The starting design was a 66-residue helical minibinder against an IrrE N-terminal-like domain-containing protein from Candidatus Yanofskybacteria. Every structure here is a model, and every verdict on binding is a prediction from the modelled interface, with nothing measured.

Target sequence (possibly one domain of the protein): MARSKSHAPFRDWWFQRAMLFLSNSAWKVVVTDFRKSKNKDERSYWGCVDLEDEVIYLDRRHAHAKILVHEIGHVLLDELLDDEARSRPKKDLAKIKNPDKFFRYGELRILEWEACFYNSLSGRQKKMLQSFIDNAPRGERR

Starting binder: MKYPLPSFENLKPMLSRLYRLFKEFPPVGHSIDDVVRAFALIRYGGDEEIADHIVRAYRELERRRQ

Backbone model:
């Protein structure tokens, strides 16, 4: 069994699911300029997820497939990764005493996933994700 | 430091979610065991012992649901 192919089964499954999500769901990808956001806290954002309106926003200066993978990860994987975190030994969870650290732990999980997952994608897969961004409408963050 | 292997009961929520996700969107071109193993290898930094353990736990969950 080839070790270099050991990640491919989940990568391919997730990628196919992500493409169906982007093409067949009510979710939209919108490119915005977060630096012009009325909310000052958002002005440094590269992307965000609006669960209520089902929109993924990407900053026009960082509208790259890697950032899209990150935001889709929040939509499709947060619950799976939250359940995985709860499966860990309680002593490791007890190290997270500050609620802000707990939210950052969730972001760190997605960042770890993003790095491993995006780098494993083929050039064709990356181009397919980028085409969704290139064809995405421009709009304002509400 | 190497984590103790998590119990089936601790893994069950994650595995149940994987099970449901695979029912909604079945893997194509790969076995479910290969997909579960790949997930575990990605999530646990390539630790094959944890990955094999998670696959065994997933098979046990499947067995209980039949």
């Amino acid at each position: 069994m080839a070790r270099s192919k050991s990640h491919a089964p989940f990568r391919d499954w997730w990628f196919q699911r992500a493409m169906l999500f982007l093409s067949n769901s009510a979710w939209k990808v919108v490119v915005t300029d977060f630096r012009k956001s009325k909310n000052k806290d958002e002005r440094s954002y590269w992307g965000c997820v609006d669960l209520e309106d089902e929109v993924i926003y990407l900053d026009r200066r960082h509208a790259h497939a890697k950032i899209l993978v990150h935001e889709i990860g929040h939509v499709l994987l947060d619950e799976l990764l939250d359940d995985e975190a709860r499966s860990r030994p309680k002593k490791d969870l007890a190290k997270i005493k500050n609620p802000d650290k707990f939210f950052r732990y969730g972001e760190l999980r997605i960042l770890e996933w993003e790095a491993c997952f995006y780098n494993s994608l083929s050039g064709r897969q990356k181009k397919m994700l980028q085409s969704f961004i290139d064809n995405a409408p421009r709009g304002e963050r509400r | 430091m190497k984590y103790p292997l998590p119990s089936f009961e601790n893994l069950k929520p994650m595995l149940s979610r994987l099970y449901r996700l695979f029912k909604e969107f079945p893997p194509v071109g790969h076995s479910i065991d290969d997909v579960v193993r790949a997930f575990a290898l990605i999530r646990y930094g390539g630790d094959e012992e944890i990955a094999d353990h998670i696959v065994r736990a997933y098979r046990e969950l499947e067995r209980r649901r039949q």

Binder helix 1 lay across target W13 and the stretch from E79 to E84. The following loop ran along the target helix that carries P9, W13 and R17. Binder helix 2 covered target H7, P9 and F10 and reached over to E84 and E112.

## Round 1: F25->L

Binder F25, in the loop, lay against target W13, Q16, R17 and L20, and its backbone hydrogen-bonded to W13. The F25->L variant showed essentially unchanged predicted binding and was not kept. Leucine gave up the packing against W13 but held the other contacts, and binder E24 gained a salt bridge to target R17. The phenyl ring itself seemed dispensable.

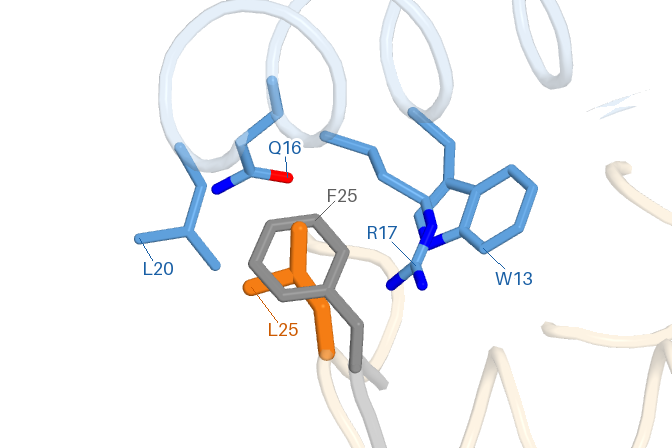
F25->L beside target W13, Q16, R17 and L20, with the old side chain gray, the new one orange and target residues blue. Each close-up shows one of several predicted models, with close polar atoms joined by dashes; some don't hold up in repeat predictions, and the text doesn't count them.

## Round 2: A38->K

Binder A38, on helix 2, sat against target H7, P9 and F10. Against the best design so far, A38->K likely lost on binding by a wide margin. The variant could not be placed reliably on the target, so there were no contacts to read. A long, charged side chain probably did not fit where a methyl group had been.

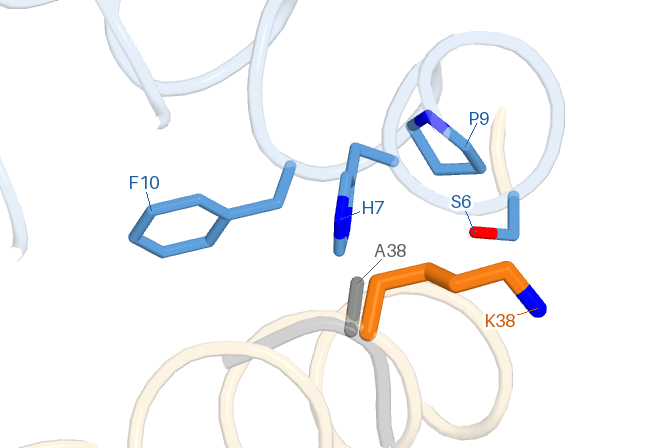
A38->K with target S6, H7, P9 and F10.

## Round 3: N10->T

Binder N10, on helix 1, only grazed target S87. The binder carrying N10->T showed no real change in predicted affinity and was set aside. Threonine rested more fully on S87, and binder R37 picked up contacts with target R3 and S4, but these peripheral additions apparently counted for little.

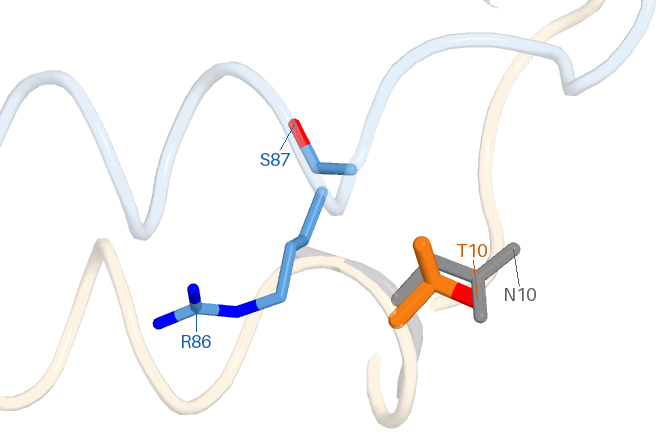
N10->T with target R86 and S87.

## Round 4: P6->E

Binder P6, in the loop before helix 1, had no consistent contact with the target. The P6->E variant showed about the same predicted binding and was not kept. Glutamate found no steady partner either, which may explain the tie, although the binder shifted and its E48 met target K5.

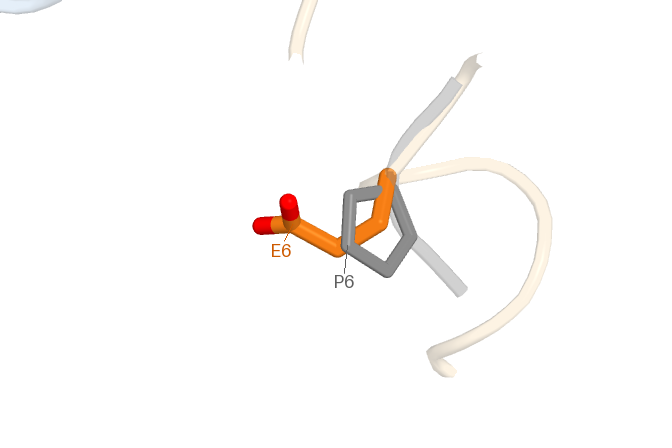
P6->E, with the old binder laid onto the new pose and no target residue near enough to draw.

## Round 5: F25->W

This mutation put a larger ring at binder position 25, where phenylalanine touched target W13, Q16, R17 and L20. Against the best design so far, F25->W likely tied on binding, so phenylalanine stayed. Tryptophan kept the backbone hydrogen bond to W13 but leaned only on R17 and L20. Extra hydrophobic bulk seemed to buy nothing here.

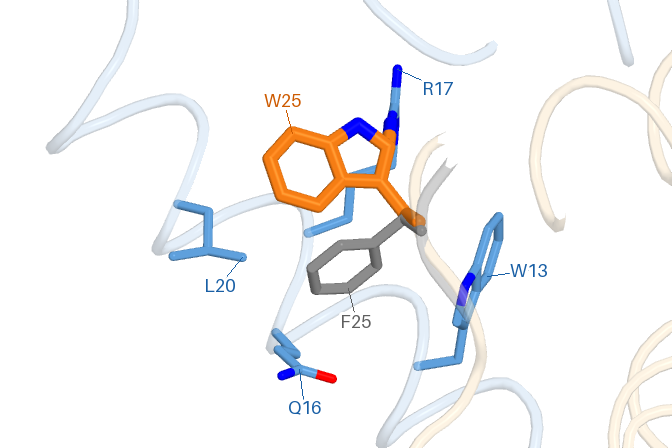
F25->W with target W13, Q16, R17 and L20.

## Round 6: M14->S

Binder M14, on helix 1, rested against target E84. The binder carrying M14->S showed a loss of predicted affinity. Serine contacted target L80 instead, and the salt bridge from binder R17 to target D83 disappeared. Methionine's reach may have helped seat this part of the helix.

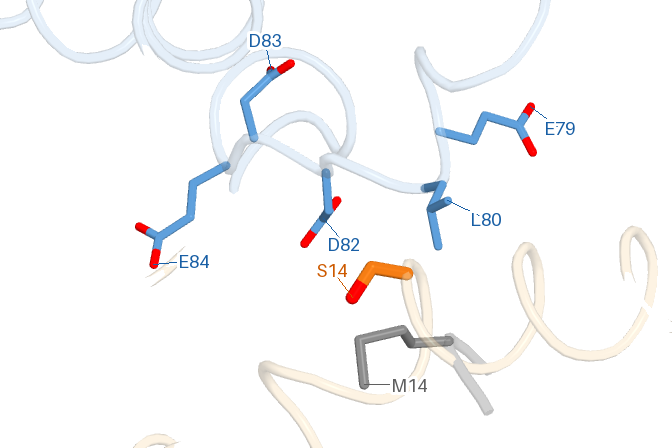
M14->S with target E79, L80, D82, D83 and E84.

## Round 7: M14->N

Asparagine was next to replace the binder methionine lying against target E84. The M14->N variant showed reduced predicted binding. Like serine, asparagine touched target L80 instead, but this time the neighbouring salt bridge survived. The likelier common cause was therefore the loss of a long nonpolar side chain, which can lie along the aliphatic part of a glutamate.

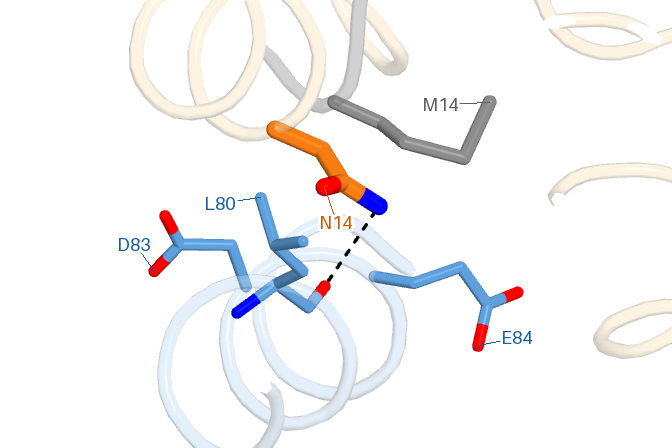
M14->N with target L80, D83 and E84.

## Round 8: P26->M

Binder P26, in the loop, made only glancing contact with target W13. Against the best design so far, still the starting sequence, P26->M likely tied on binding and was not kept. Methionine hardly reached W13 either, suggesting that this side chain contributed little to the interface.

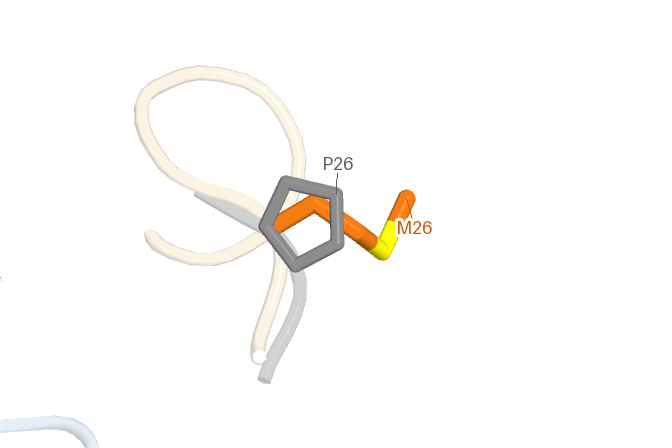
P26->M, with no target residue near enough to draw.

## Round 9: F25->H

Binder F25, with its contacts to target W13, Q16, R17 and L20, was now swapped for a smaller, polar ring. The binder carrying F25->H showed a gain in predicted affinity and became the best design so far. Histidine retained the backbone hydrogen bond to W13 and lay against target R17 alone.

The reduced packing does not explain the gain. Since leucine and tryptophan had both tied with phenylalanine, one possibility is that a polar ring suited the surroundings of target Q16 and R17 better than a greasy side chain did.

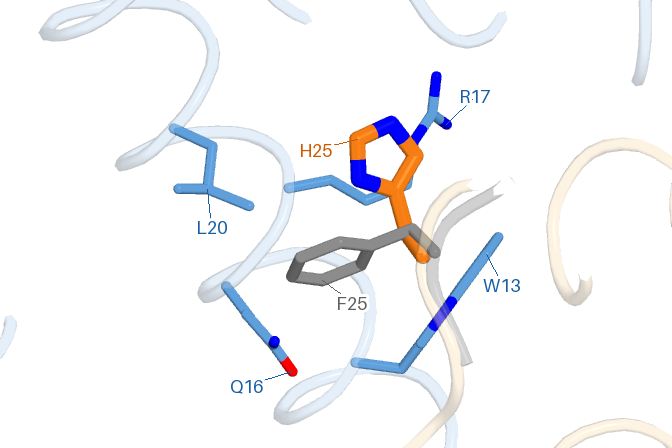
F25->H with target W13, Q16, R17 and L20.

## Round 10: P27->V

With H25 carried forward, binder P27 sat in the loop against target W13. The P27->V variant showed sharply reduced predicted binding. Valine scarcely reached W13, and binder V35 lost its contact with that ring too. Proline restricts the backbone, so it probably both supplied a surface for the tryptophan and held the loop in shape around it.

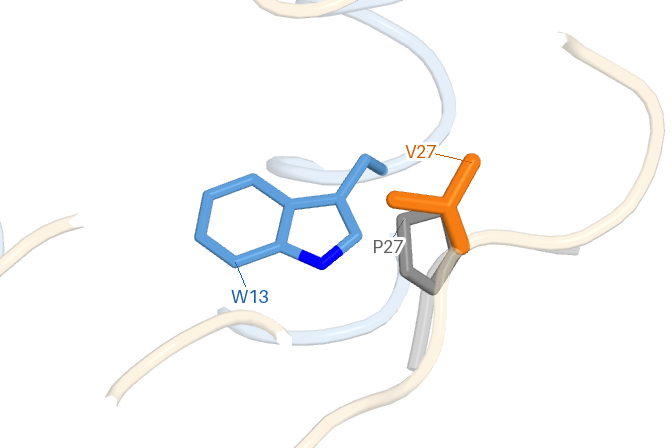
P27->V with target W13.

## Round 11: F22->L

Binder F22, on helix 1, also touched target W13. Against the best design so far, F22->L likely lost on binding. Leucine still reached W13, but binder F39 lost contact with target L81, and binder R43 no longer lay against target E84. The larger aromatic ring may have helped position helix 2.

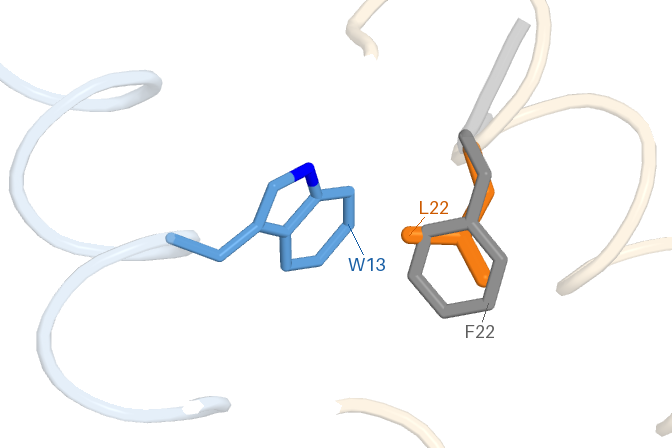
F22->L with target W13.

## Round 12: N10->D

In the best design so far, binder N10 rested against target S87. The binder carrying N10->D showed a large loss of predicted affinity. Aspartate made no lasting contact, and binder M14 came away from target D83 and E84. Neutral threonine had been tolerated here in the starting design, so repulsion between the new negative charge and this acidic target helix is a plausible cause.

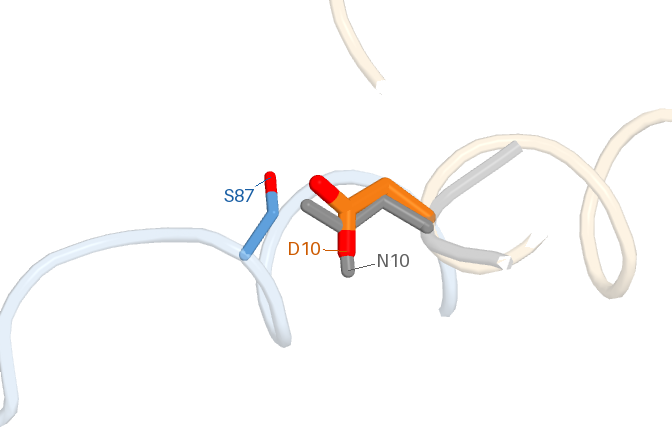
N10->D with target S87.

## Round 13: A38->S

This mutation added a hydroxyl to binder A38, tucked against target H7, P9 and F10. The A38->S variant showed reduced predicted binding. Serine kept those contacts and even hydrogen-bonded to the target backbone at S6, H7 and F10, while binder F39 lost target L81. The new bonds may not have repaid the cost of stripping water from a hydroxyl and crowding it in. Together with lysine, this pointed to a site suited to something small and nonpolar.

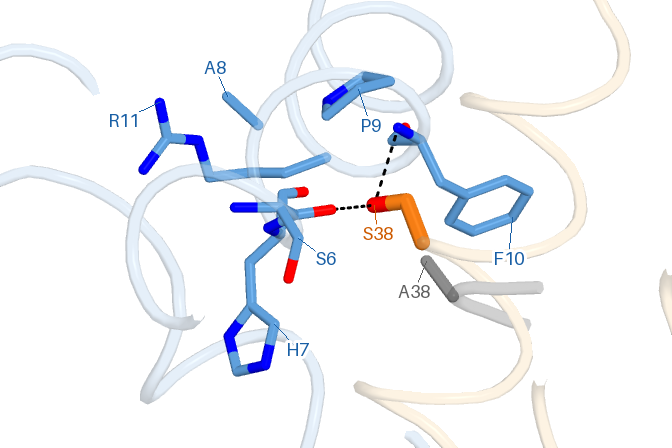
A38->S with target S6, H7, A8, P9, F10 and R11.

## Round 14: R17->Q

Binder R17, on helix 1, lay along target E79 and L80 and formed salt bridges with E79 and D83. Against the best design so far, R17->Q likely lost heavily on binding. Glutamine made no salt bridges and only brushed L80, and binder N10, M14 and R43 also lost contacts along that side of the target. The positive charge probably anchored helix 1 to the acidic patch.

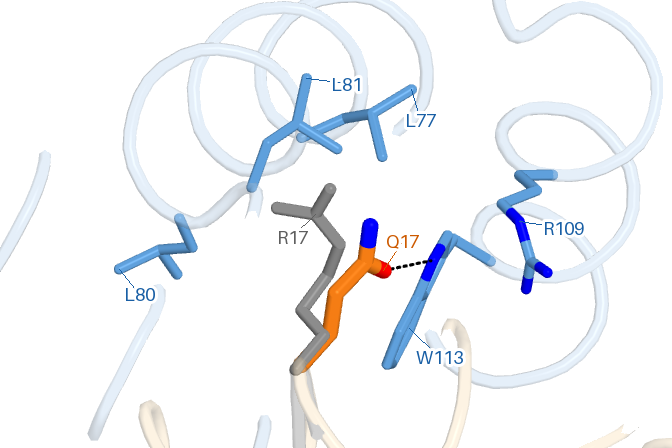
R17->Q with target L77, L80, L81, R109 and W113, the old binder laid onto the new pose.

## Round 15: L18->H

Binder L18, on helix 1, made a hydrophobic contact with target L80. The binder carrying L18->H showed a large gain in predicted affinity and became the best design so far, with H25 retained.

Histidine lay against target W13 instead, and the binder shifted. Binder P13 met target E84, while binder R17 gained a contact with target L81 and a salt bridge to E84. Binder N10 let go of target S87, and binder M14 of D83 and E84. The benefit may have come from this reseating of helix 1 as much as from the histidine meeting the tryptophan.

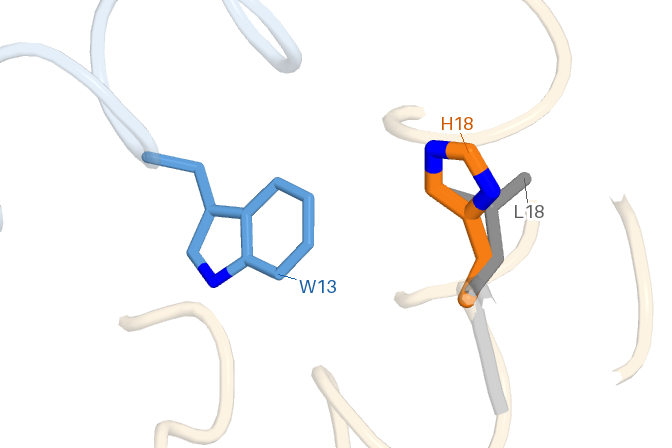
L18->H with target W13, the old binder laid onto the new pose.

## Round 16: P13->R

In the shifted arrangement, binder P13 on helix 1 sat against target E84. The P13->R variant showed greatly reduced predicted binding. No reliable placement emerged, so the reason is uncertain. Arginine might look like a natural partner for E84, but target R88 was also nearby, and the spot may have needed proline's compact shape.

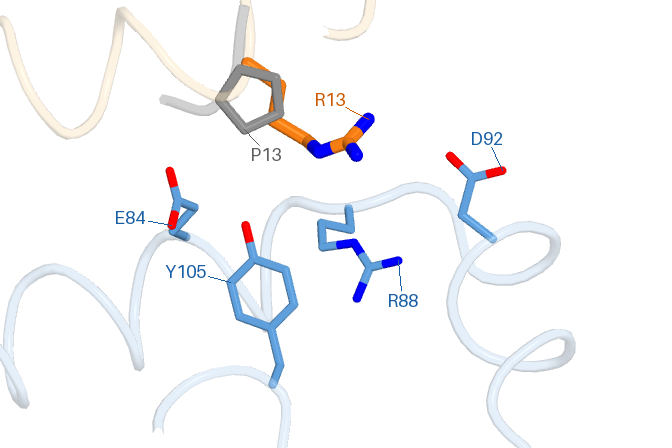
P13->R with target E84, R88, D92 and Y105, the variant laid onto the earlier design's pose.

## Round 17: F39->I

Binder F39, on helix 2, rested against target F10. Against the best design so far, F39->I likely lost on binding by a large margin. Isoleucine contacted target W13 instead and the binder moved again, undoing the contacts that its P13 and R17 had gained in round 15. A shorter, branched side chain apparently could not replace the aromatic contact with F10.

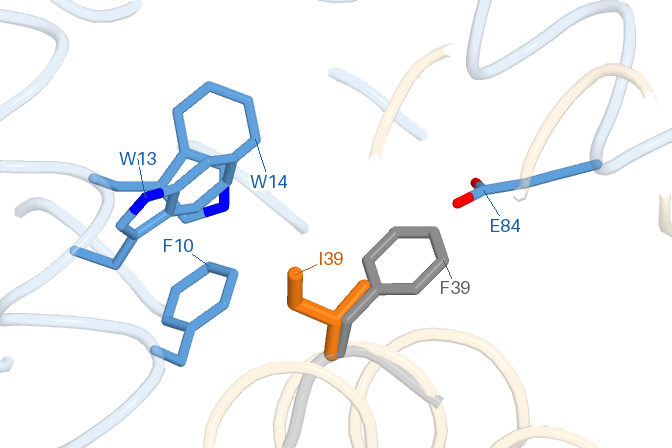
F39->I with target F10, W13, W14 and E84, the old binder laid onto the new pose.

## The best design and what the target wants

The best design overall was L18->H + F25->H, predicted to bind far better than the start, with a confidently modelled interface.

Final binder: MKYPLPSFENLKPMLSRHYRLFKEHPPVGHSIDDVVRAFALIRYGGDEEIADHIVRAYRELERRRQ

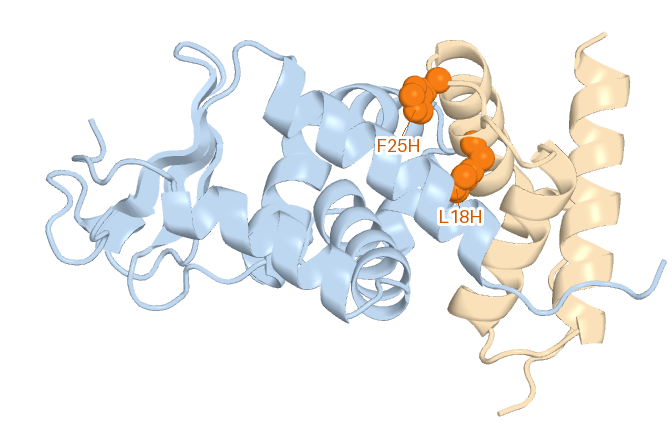
The final complex, with the target pale blue, the binder pale orange and the side chains changed by L18->H + F25->H as orange spheres.

The predictions favor a binder that surrounds target W13, here with H18, L21, F22, P27 and V35, plus a backbone hydrogen bond from position 25. Histidine was preferred at binder positions 18 and 25, each tested as a separate step. Phenylalanine did better than leucine at 22, and proline much better than valine at 27.

At target H7, P9 and F10, they favor a close fit from binder helix 2, with a small nonpolar alanine at 38 and an aromatic ring at 39. Along the target's acidic stretch from E79 to E84, they favor a positive arginine at binder position 17 and, in the final pose, proline over arginine at 13. Before the binder shifted, methionine at 14 also beat short polar residues.

Binder positions 6 and 26 tolerated the mutations tried, as did position 10 when it stayed neutral. The predictions argue against putting a negative charge at 10, removing the positive charge at 17, adding bulk or polarity at 38, or trading the rings at 22 and 39 for aliphatic side chains.